Minibinder substitutions at the surface of PemK

The binder covered a mixed surface on the growth inhibitor PemK from Halomonas, made up of strands with accessible backbone, hydrophobic side chains from strands and helices, and loops bearing both positive and negative charges. All structures and effects on binding described here came from computational prediction, and none was measured in a laboratory.

Target sequence: MTLEPGDIVLIPFPYTDLTSHKRRPVVLLGAPDERGDFLCLAITSRQQHTQAVALDPSHMQQGQLPKPSWVRTGKVYTLNESLVAKHFGRLTETALRQVHSDFCMRMGCRR

Starting binder, 67 residues: MKPEDYEPVVESITRDDSMNMYRVEFYLKRKSDPSGKPVKRARLYIPFKQIGSLDEHLEEYKVILLN

Predicted structure:
């Protein structure tokens, strides 16, 4: 399977935010590089007041989030495609642009 | 494997101006191993603004890699 920006995948991610299940959805900001590394942002069902973009059903091109969710745009992760447990879904292009814009505004992506 | 038995060791930090990020190459080693033999190698990117939290990032990534 070829991963693309906006794809949502499940990673074995031991973050306490979703502690009981050991897997967390992350959304790709870019395709994997030649080593299979990709940049991504975590998705959480815990309400976020800052540094996040809220997701609703209209933001999903593929797949369905069972709870109200937020993309955390304040912290980026580098993960390898070999860690991907499952393809969960994909954001619409519009939602991805919103996520990318919020992320870049915070992190200084000017290039 | 128990994350508390390992520690990250940074090998290099390089600027990636096209991304406005540092590229950090690191590996994990067992704390009890006096030879310091690398167990796993990885790379992470961290925005310039967040370099002060690199240690926190490395600890999180350690847990992910040892899963």
């Amino acid at each position: 399977m070829t991963l693309e920006p906006g794809d949502i995948v499940l990673i074995p991610f031991p973050y306490t935010d979703l502690t009981s299940h050991k897997r967390r959805p992350v959304v790709l900001l870019g395709a994997p590089d030649e080593r299979g590394d990709f940049l991504c942002l975590a998705i959480t069902s815990r309400q976020q007041h800052t540094q996040a973009v809220a997701l609703d059903p209209s933001h999903m091109q593929q797949g369905q989030l069972p709870k109200p969710s937020w993309v955390r745009t304040g912290k980026v992760y580098t993960l390898n495609e070999s860690l991907v447990a499952k393809h969960f879904g994909r954001l619409t292009e519009t939602a991805l642009r919103q996520v990318h814009s919020d992320f870049c505004m915070r992190m200084g992506c000017r290039r | 494997m128990k994350p508390e038995d390992y520690e990250p060791v940074v090998e290099s930090i390089t600027r990636d101006d096209s991304m406005n990020m540092y590229r950090v190459e690191f590996y994990l080693k067992r704390k009890s191993d006096p030879s310091g033999k690398p167990v796993k190698r990885a790379r992470l990117y961290i925005p310039f603004k967040q370099i002060g939290s690199l240690d926190e990032h490395l600890e999180e990534y350690k847990v992910i890699l040892l899963n």

The binder met this surface mainly with its second and third strands, the following loop and its helix. Each trial was compared with the template, meaning the best design up to that point.

Trial 1, N20D, gave a poorer predicted binder. Asn20, on the binder's second strand, had hydrogen-bonded to the backbone of target Gly108. Aspartate has a similar shape but lacks the amide's hydrogen-bond donor, which may have mattered, although the variant could not be placed reliably on the target.

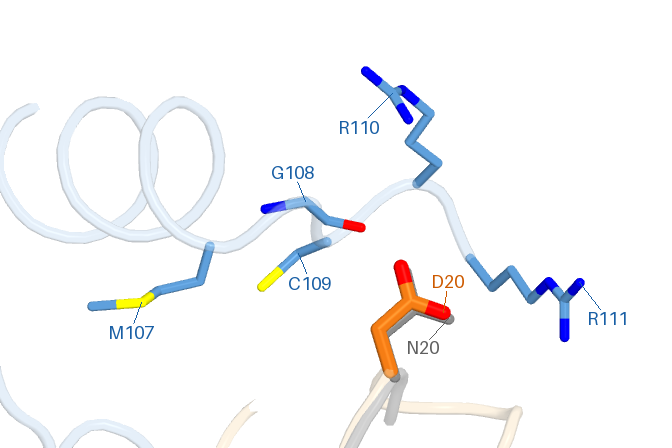
N20D laid onto the earlier design's pose near target Met107 to Arg111, with the old side chain gray, the new one orange and target residues blue. Throughout, dashed lines are the polar contacts of just the one model drawn; a bond that most other predictions lack is treated as absent in the text.

In trial 2, S53E, the modelled interface improved, and the variant became the template. Neither serine nor glutamate at this binder loop position kept a consistent contact with the target. Elsewhere, binder Tyr61 moved its hydrogen bond from the backbone of target Thr78 to that of Asn80, binder Ile64 reached target Leu83, and binder Tyr45 stopped resting against Thr78. These shifts did not clearly explain the gain.

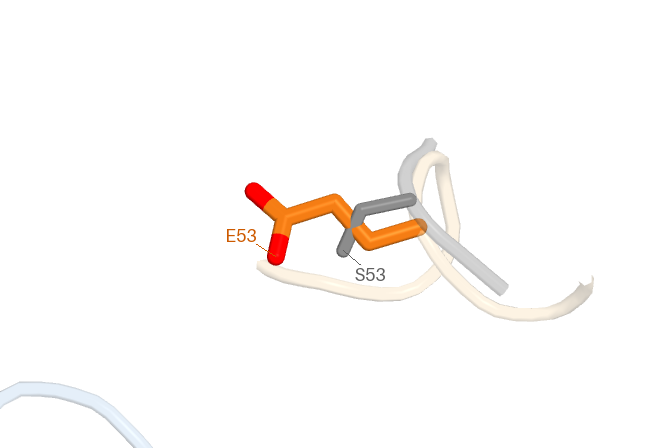
S53E, with no target residue close enough to be drawn.

Trial 3 introduced N20Y, and predicted affinity fell. The tyrosine lay against target Gly108, Cys109 and Arg110 but gave up the hydrogen bond to the Gly108 backbone, while contacts shifted around binder Arg43, Tyr45 and Tyr61. Together with the aspartate result, this suggested that the target loop suited a small, neutral amide.

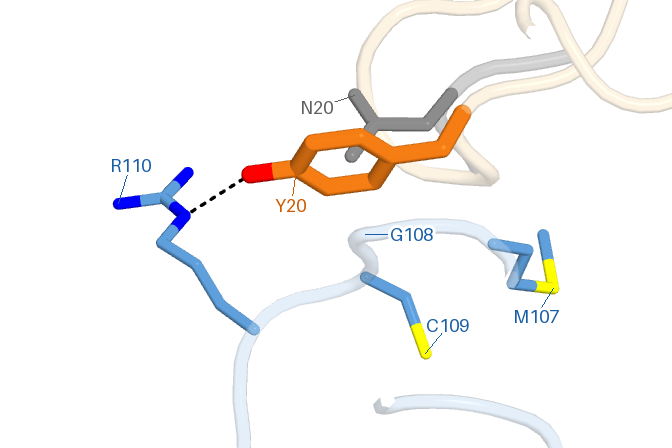
N20Y beside target Met107, Gly108, Cys109 and Arg110.

The predicted effect of R43I, in trial 4, was strongly negative. Arg43, on the binder's third strand, had formed a salt bridge with target Asp33 and lain against target Arg35 despite their like charges. Isoleucine is shorter and uncharged, so loss of the salt bridge was a plausible cause, but no dependable bound arrangement emerged.

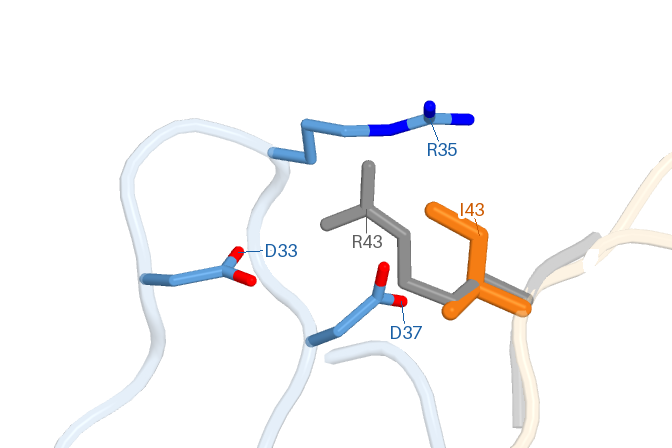
R43I with target Asp33, Arg35 and Asp37.

With V63Y in trial 5, the modelled interface deteriorated. Val63, in the binder's helix, had touched target Pro14, whereas the longer tyrosine met target Leu18. Binder Tyr61 and Ile64 lost contacts with target Leu79, Asn80 and Leu83. Those losses may have outweighed new contacts from binder Glu60 to target Tyr77 and from binder Tyr45 to target Thr78.

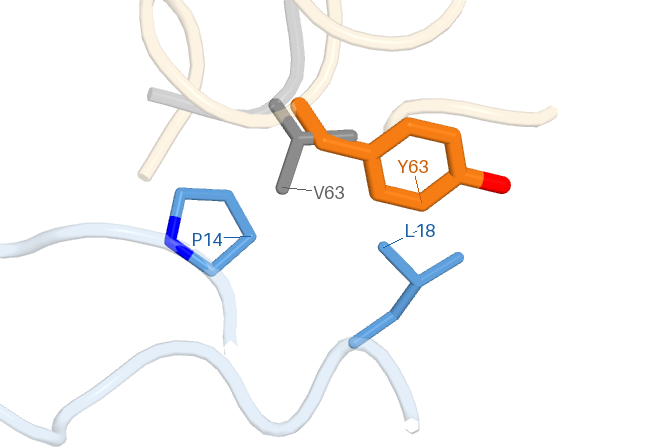
V63Y near target Pro14 and Leu18.

Trial 6 combined R43W with Q50M and produced a far poorer predicted binder. Tryptophan removed the charge that had paired with target Asp33. In the binder's loop, methionine removed the amide of Gln50, which had hydrogen-bonded to the backbone of target Gly74 while the side chain leaned on target Met107. The variant's placement was uncertain, and this trial could not apportion the loss.

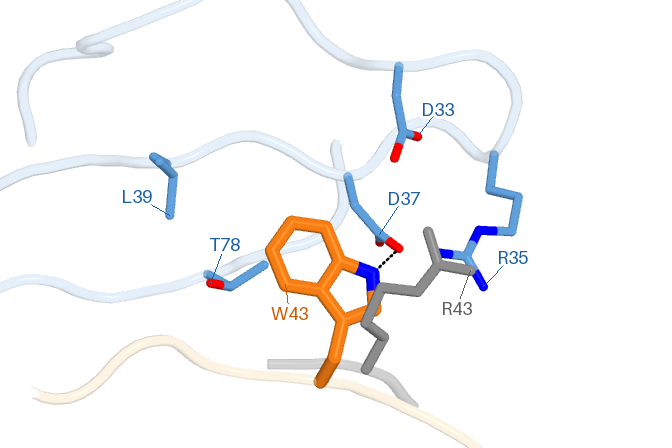
R43W among target Asp33, Arg35, Asp37, Leu39 and Thr78.

Trial 7 tested R43W alone, and predicted affinity fell sharply. Again the model settled on no trustworthy complex. Exchanging the salt-bridging arginine for a bulky, neutral ring was thus enough for a large loss, while the effect of Q50M itself remained unknown.

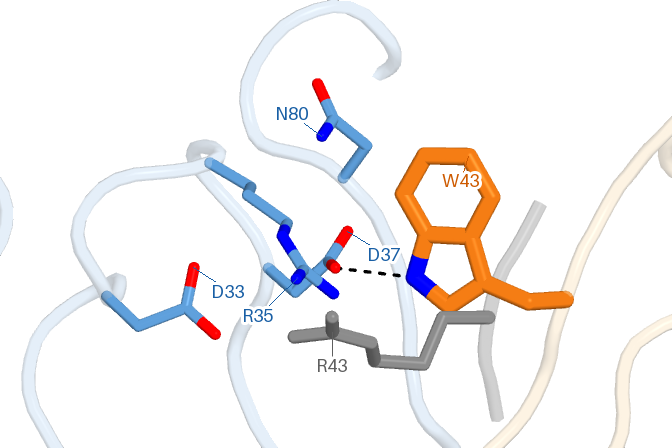
R43W with target Asp33, Arg35, Asp37 and Asn80.

In trial 8, H57Q, predicted affinity rose, and the substitution joined S53E in the template. Histidine and glutamine at this binder helix position both rested against target Lys75. Elsewhere, binder Arg43 added a salt bridge and close contact with target Asp37, and binder Tyr45 returned to target Thr78, while binder Tyr61 and Ile64 lost contacts with target Leu79, Asn80 and Leu83. The flexible glutamine may have let the binder settle closer to the acidic patch.

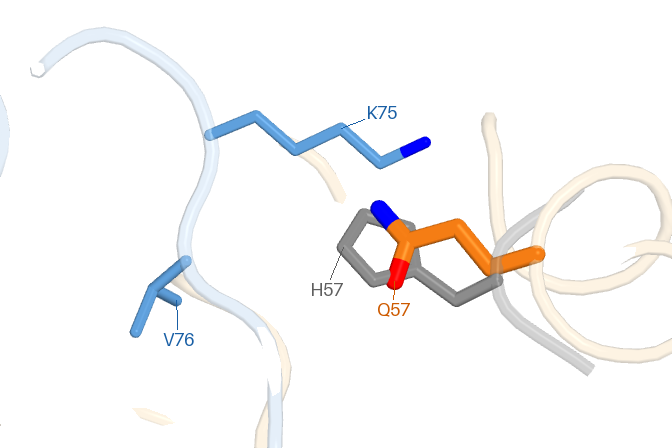
H57Q next to target Lys75 and Val76.

Trial 9, R43D, made the modelled interface deteriorate severely. The template's arginine had bridged to target Asp33 and Asp37, and an aspartate would be expected to repel both. That remained an inference, since the variant had no reliable position on the target.

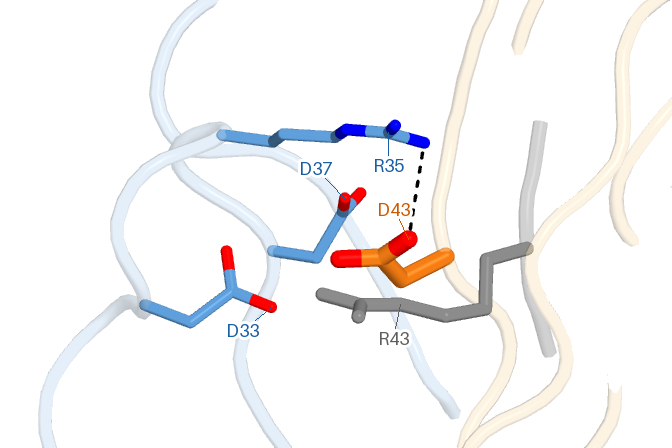
R43D with target Asp33, Arg35 and Asp37.

Y45H and E60Y came together in trial 10, with a strongly negative predicted effect. On the binder's third strand, His45 kept the contact with target Leu39 and the backbone hydrogen bond to target Thr78, but no longer nestled against that threonine. In the helix, Tyr60 lay against target Pro14 and Tyr77, giving up glutamate's salt bridge to target Lys75 and hydrogen bond to Tyr77. Binder Glu53 and Glu56 paired with Lys75 instead, and binder Gln57 shifted to the backbone of target Val76, evidently without compensating. Either substitution, or both, could have been responsible.

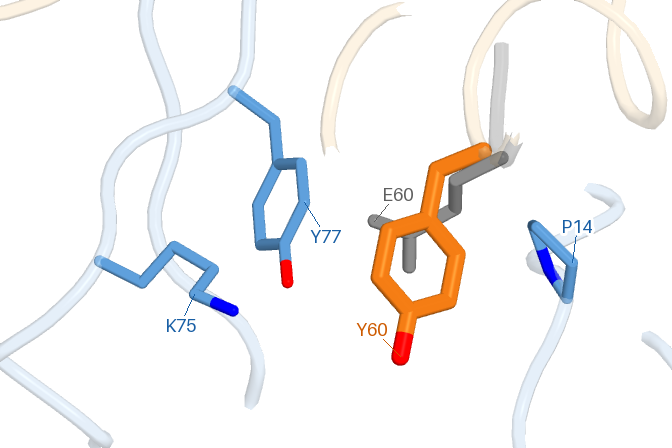
E60Y near target Pro14, Lys75 and Tyr77.

Trial 11 paired R23E with L44F and yielded a better predicted binder, so both were carried forward. On the binder's third strand, Leu44 had only grazed target Thr78, whereas phenylalanine sat against it. Binder position 23, on the second strand, had no lasting target contact before or after. Binder Tyr45 lost its packing against Thr78, and binder Glu60 left target Tyr77. The new ring contact may have helped, as may the charge reversal, but neither substitution was tested alone.

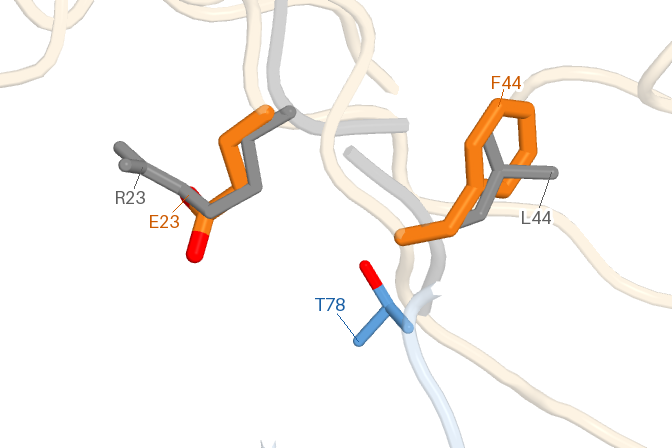
L44F and R23E, with target Thr78.

Predicted affinity fell with E25R in trial 12. Glu25, on the binder's second strand, had formed a salt bridge with target Arg35, and the replacement put a positive charge beside that arginine. Turning attraction into repulsion was the likely cause, though binder Phe44 also lost its contact with target Thr78.

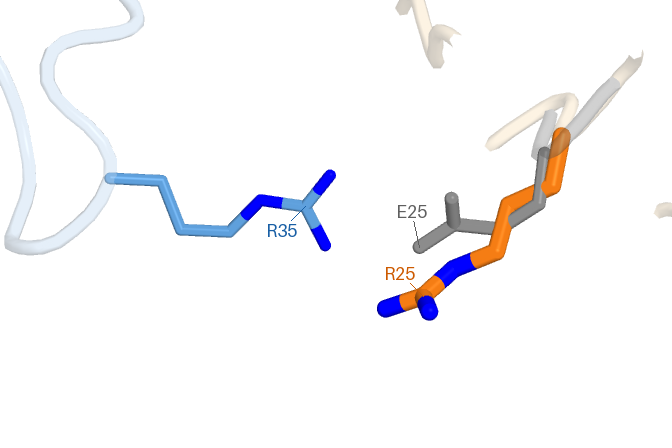
E25R beside target Arg35.

Trial 13, P47F, had a negative predicted effect. Pro47, on the binder's third strand, had fitted against target Val76 and Met107. Phenylalanine kept these partners and extended to target Phe103 and Cys109, but binder Met21 lost Phe103 and binder Asn20 no longer lay snugly against target Gly108. The larger ring seemed to gain its contacts by crowding its neighbours.

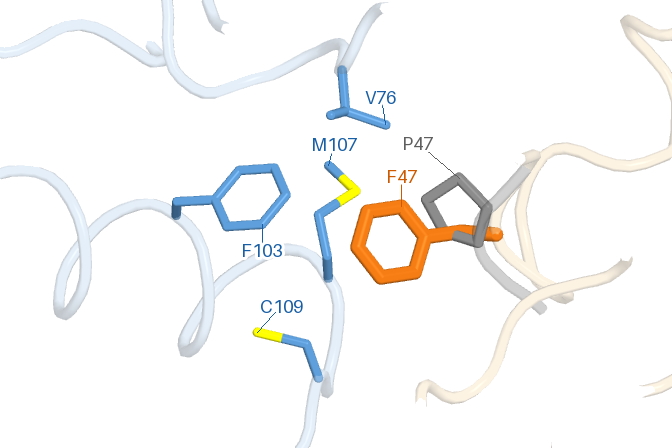
P47F among target Val76, Phe103, Met107 and Cys109.

R43Y, in trial 14, gave a much poorer predicted binder. Tyrosine touched and hydrogen-bonded to target Arg35 and Asp37, but the salt bridges to Asp33 and Asp37 were gone. Binder Glu25 also lost its bridge to Arg35, and binder Ile64 parted from target Phe13. As with isoleucine, tryptophan and aspartate, the result pointed to a need for positive charge here.

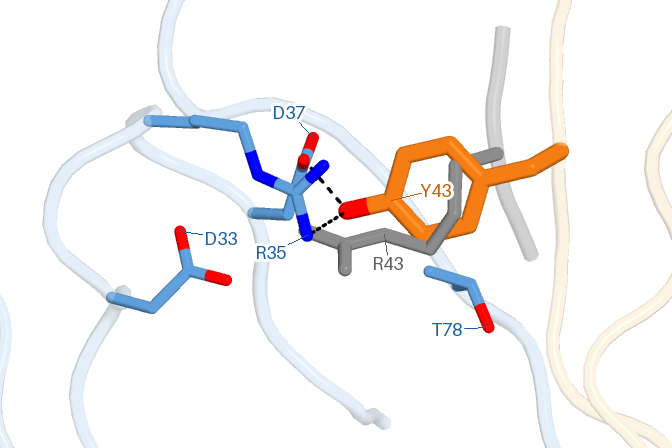
R43Y with target Asp33, Arg35, Asp37 and Thr78.

Trial 15 introduced N67L, and predicted affinity was essentially unchanged. The binder's terminal asparagine had touched target Pro14, and leucine reached target Pro12 as well. Extra hydrophobic contact at a presumably mobile chain end appeared to be worth little, and the template kept Asn67.

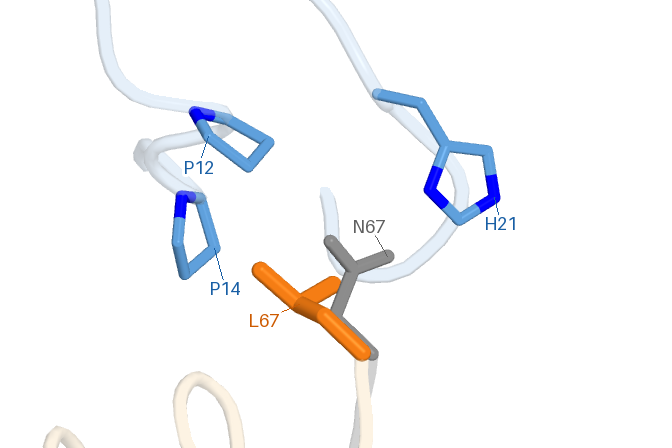
N67L near target Pro12, Pro14 and His21.

Trial 16 applied V63Y to the current template, with a roughly neutral predicted effect. Tyrosine again traded target Pro14 for Leu18, this time without the losses elsewhere seen in trial 5, which may explain the milder outcome. Val63 was retained.

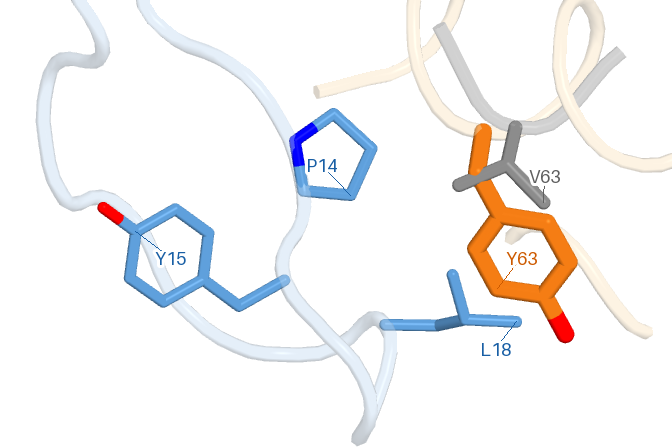
V63Y near target Pro14, Tyr15 and Leu18.

The best design overall came from trial 11 and carried R23E, L44F, S53E and H57Q. It was a far better predicted binder than the starting design, and its interface was modelled with confidence.

Final sequence: MKPEDYEPVVESITRDDSMNMYEVEFYLKRKSDPSGKPVKRARFYIPFKQIGELDEQLEEYKVILLN

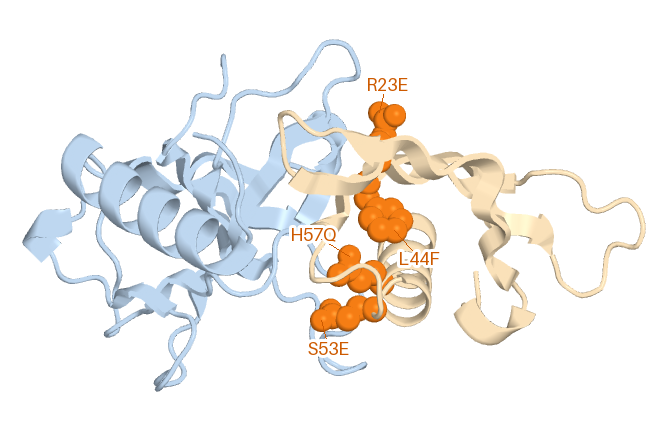
The whole final complex, with the target pale blue, the binder pale orange and the side chains changed by R23E, L44F, S53E and H57Q as orange spheres.

Against this surface, the predictions favored matched charges above all. Binder Arg43 paired with target Asp33 and Asp37, and every replacement tried caused a large predicted loss. Binder Glu25 suited target Arg35, and binder Glu60 paired with target Lys75, although its contribution was never isolated. The favored design also hydrogen-bonded to the target's backbone, through binder Asn20 to Gly108, Lys49 to Arg106, Gln50 to Gly74 and Tyr61 to Thr78, while the backbone of binder Tyr45 bonded to that same threonine.

Nonpolar contact came from binder Met21, Tyr45 and the compact Pro47 over target Leu39, Val76, Phe103 and Met107, and from binder Val63 and Ile64 over target Phe13, Pro14 and Leu79. The predictions also favored binder Glu53 and Gln57, apparently for indirect reasons, and Phe44 together with Glu23. They disfavored removing the positive charge at binder position 43, reversing the charge at 25, replacing the amide at 20, and combining His45 with Tyr60. Aromatic rings at binder positions 20, 47 and 63 reached new target residues but brought no predicted gain.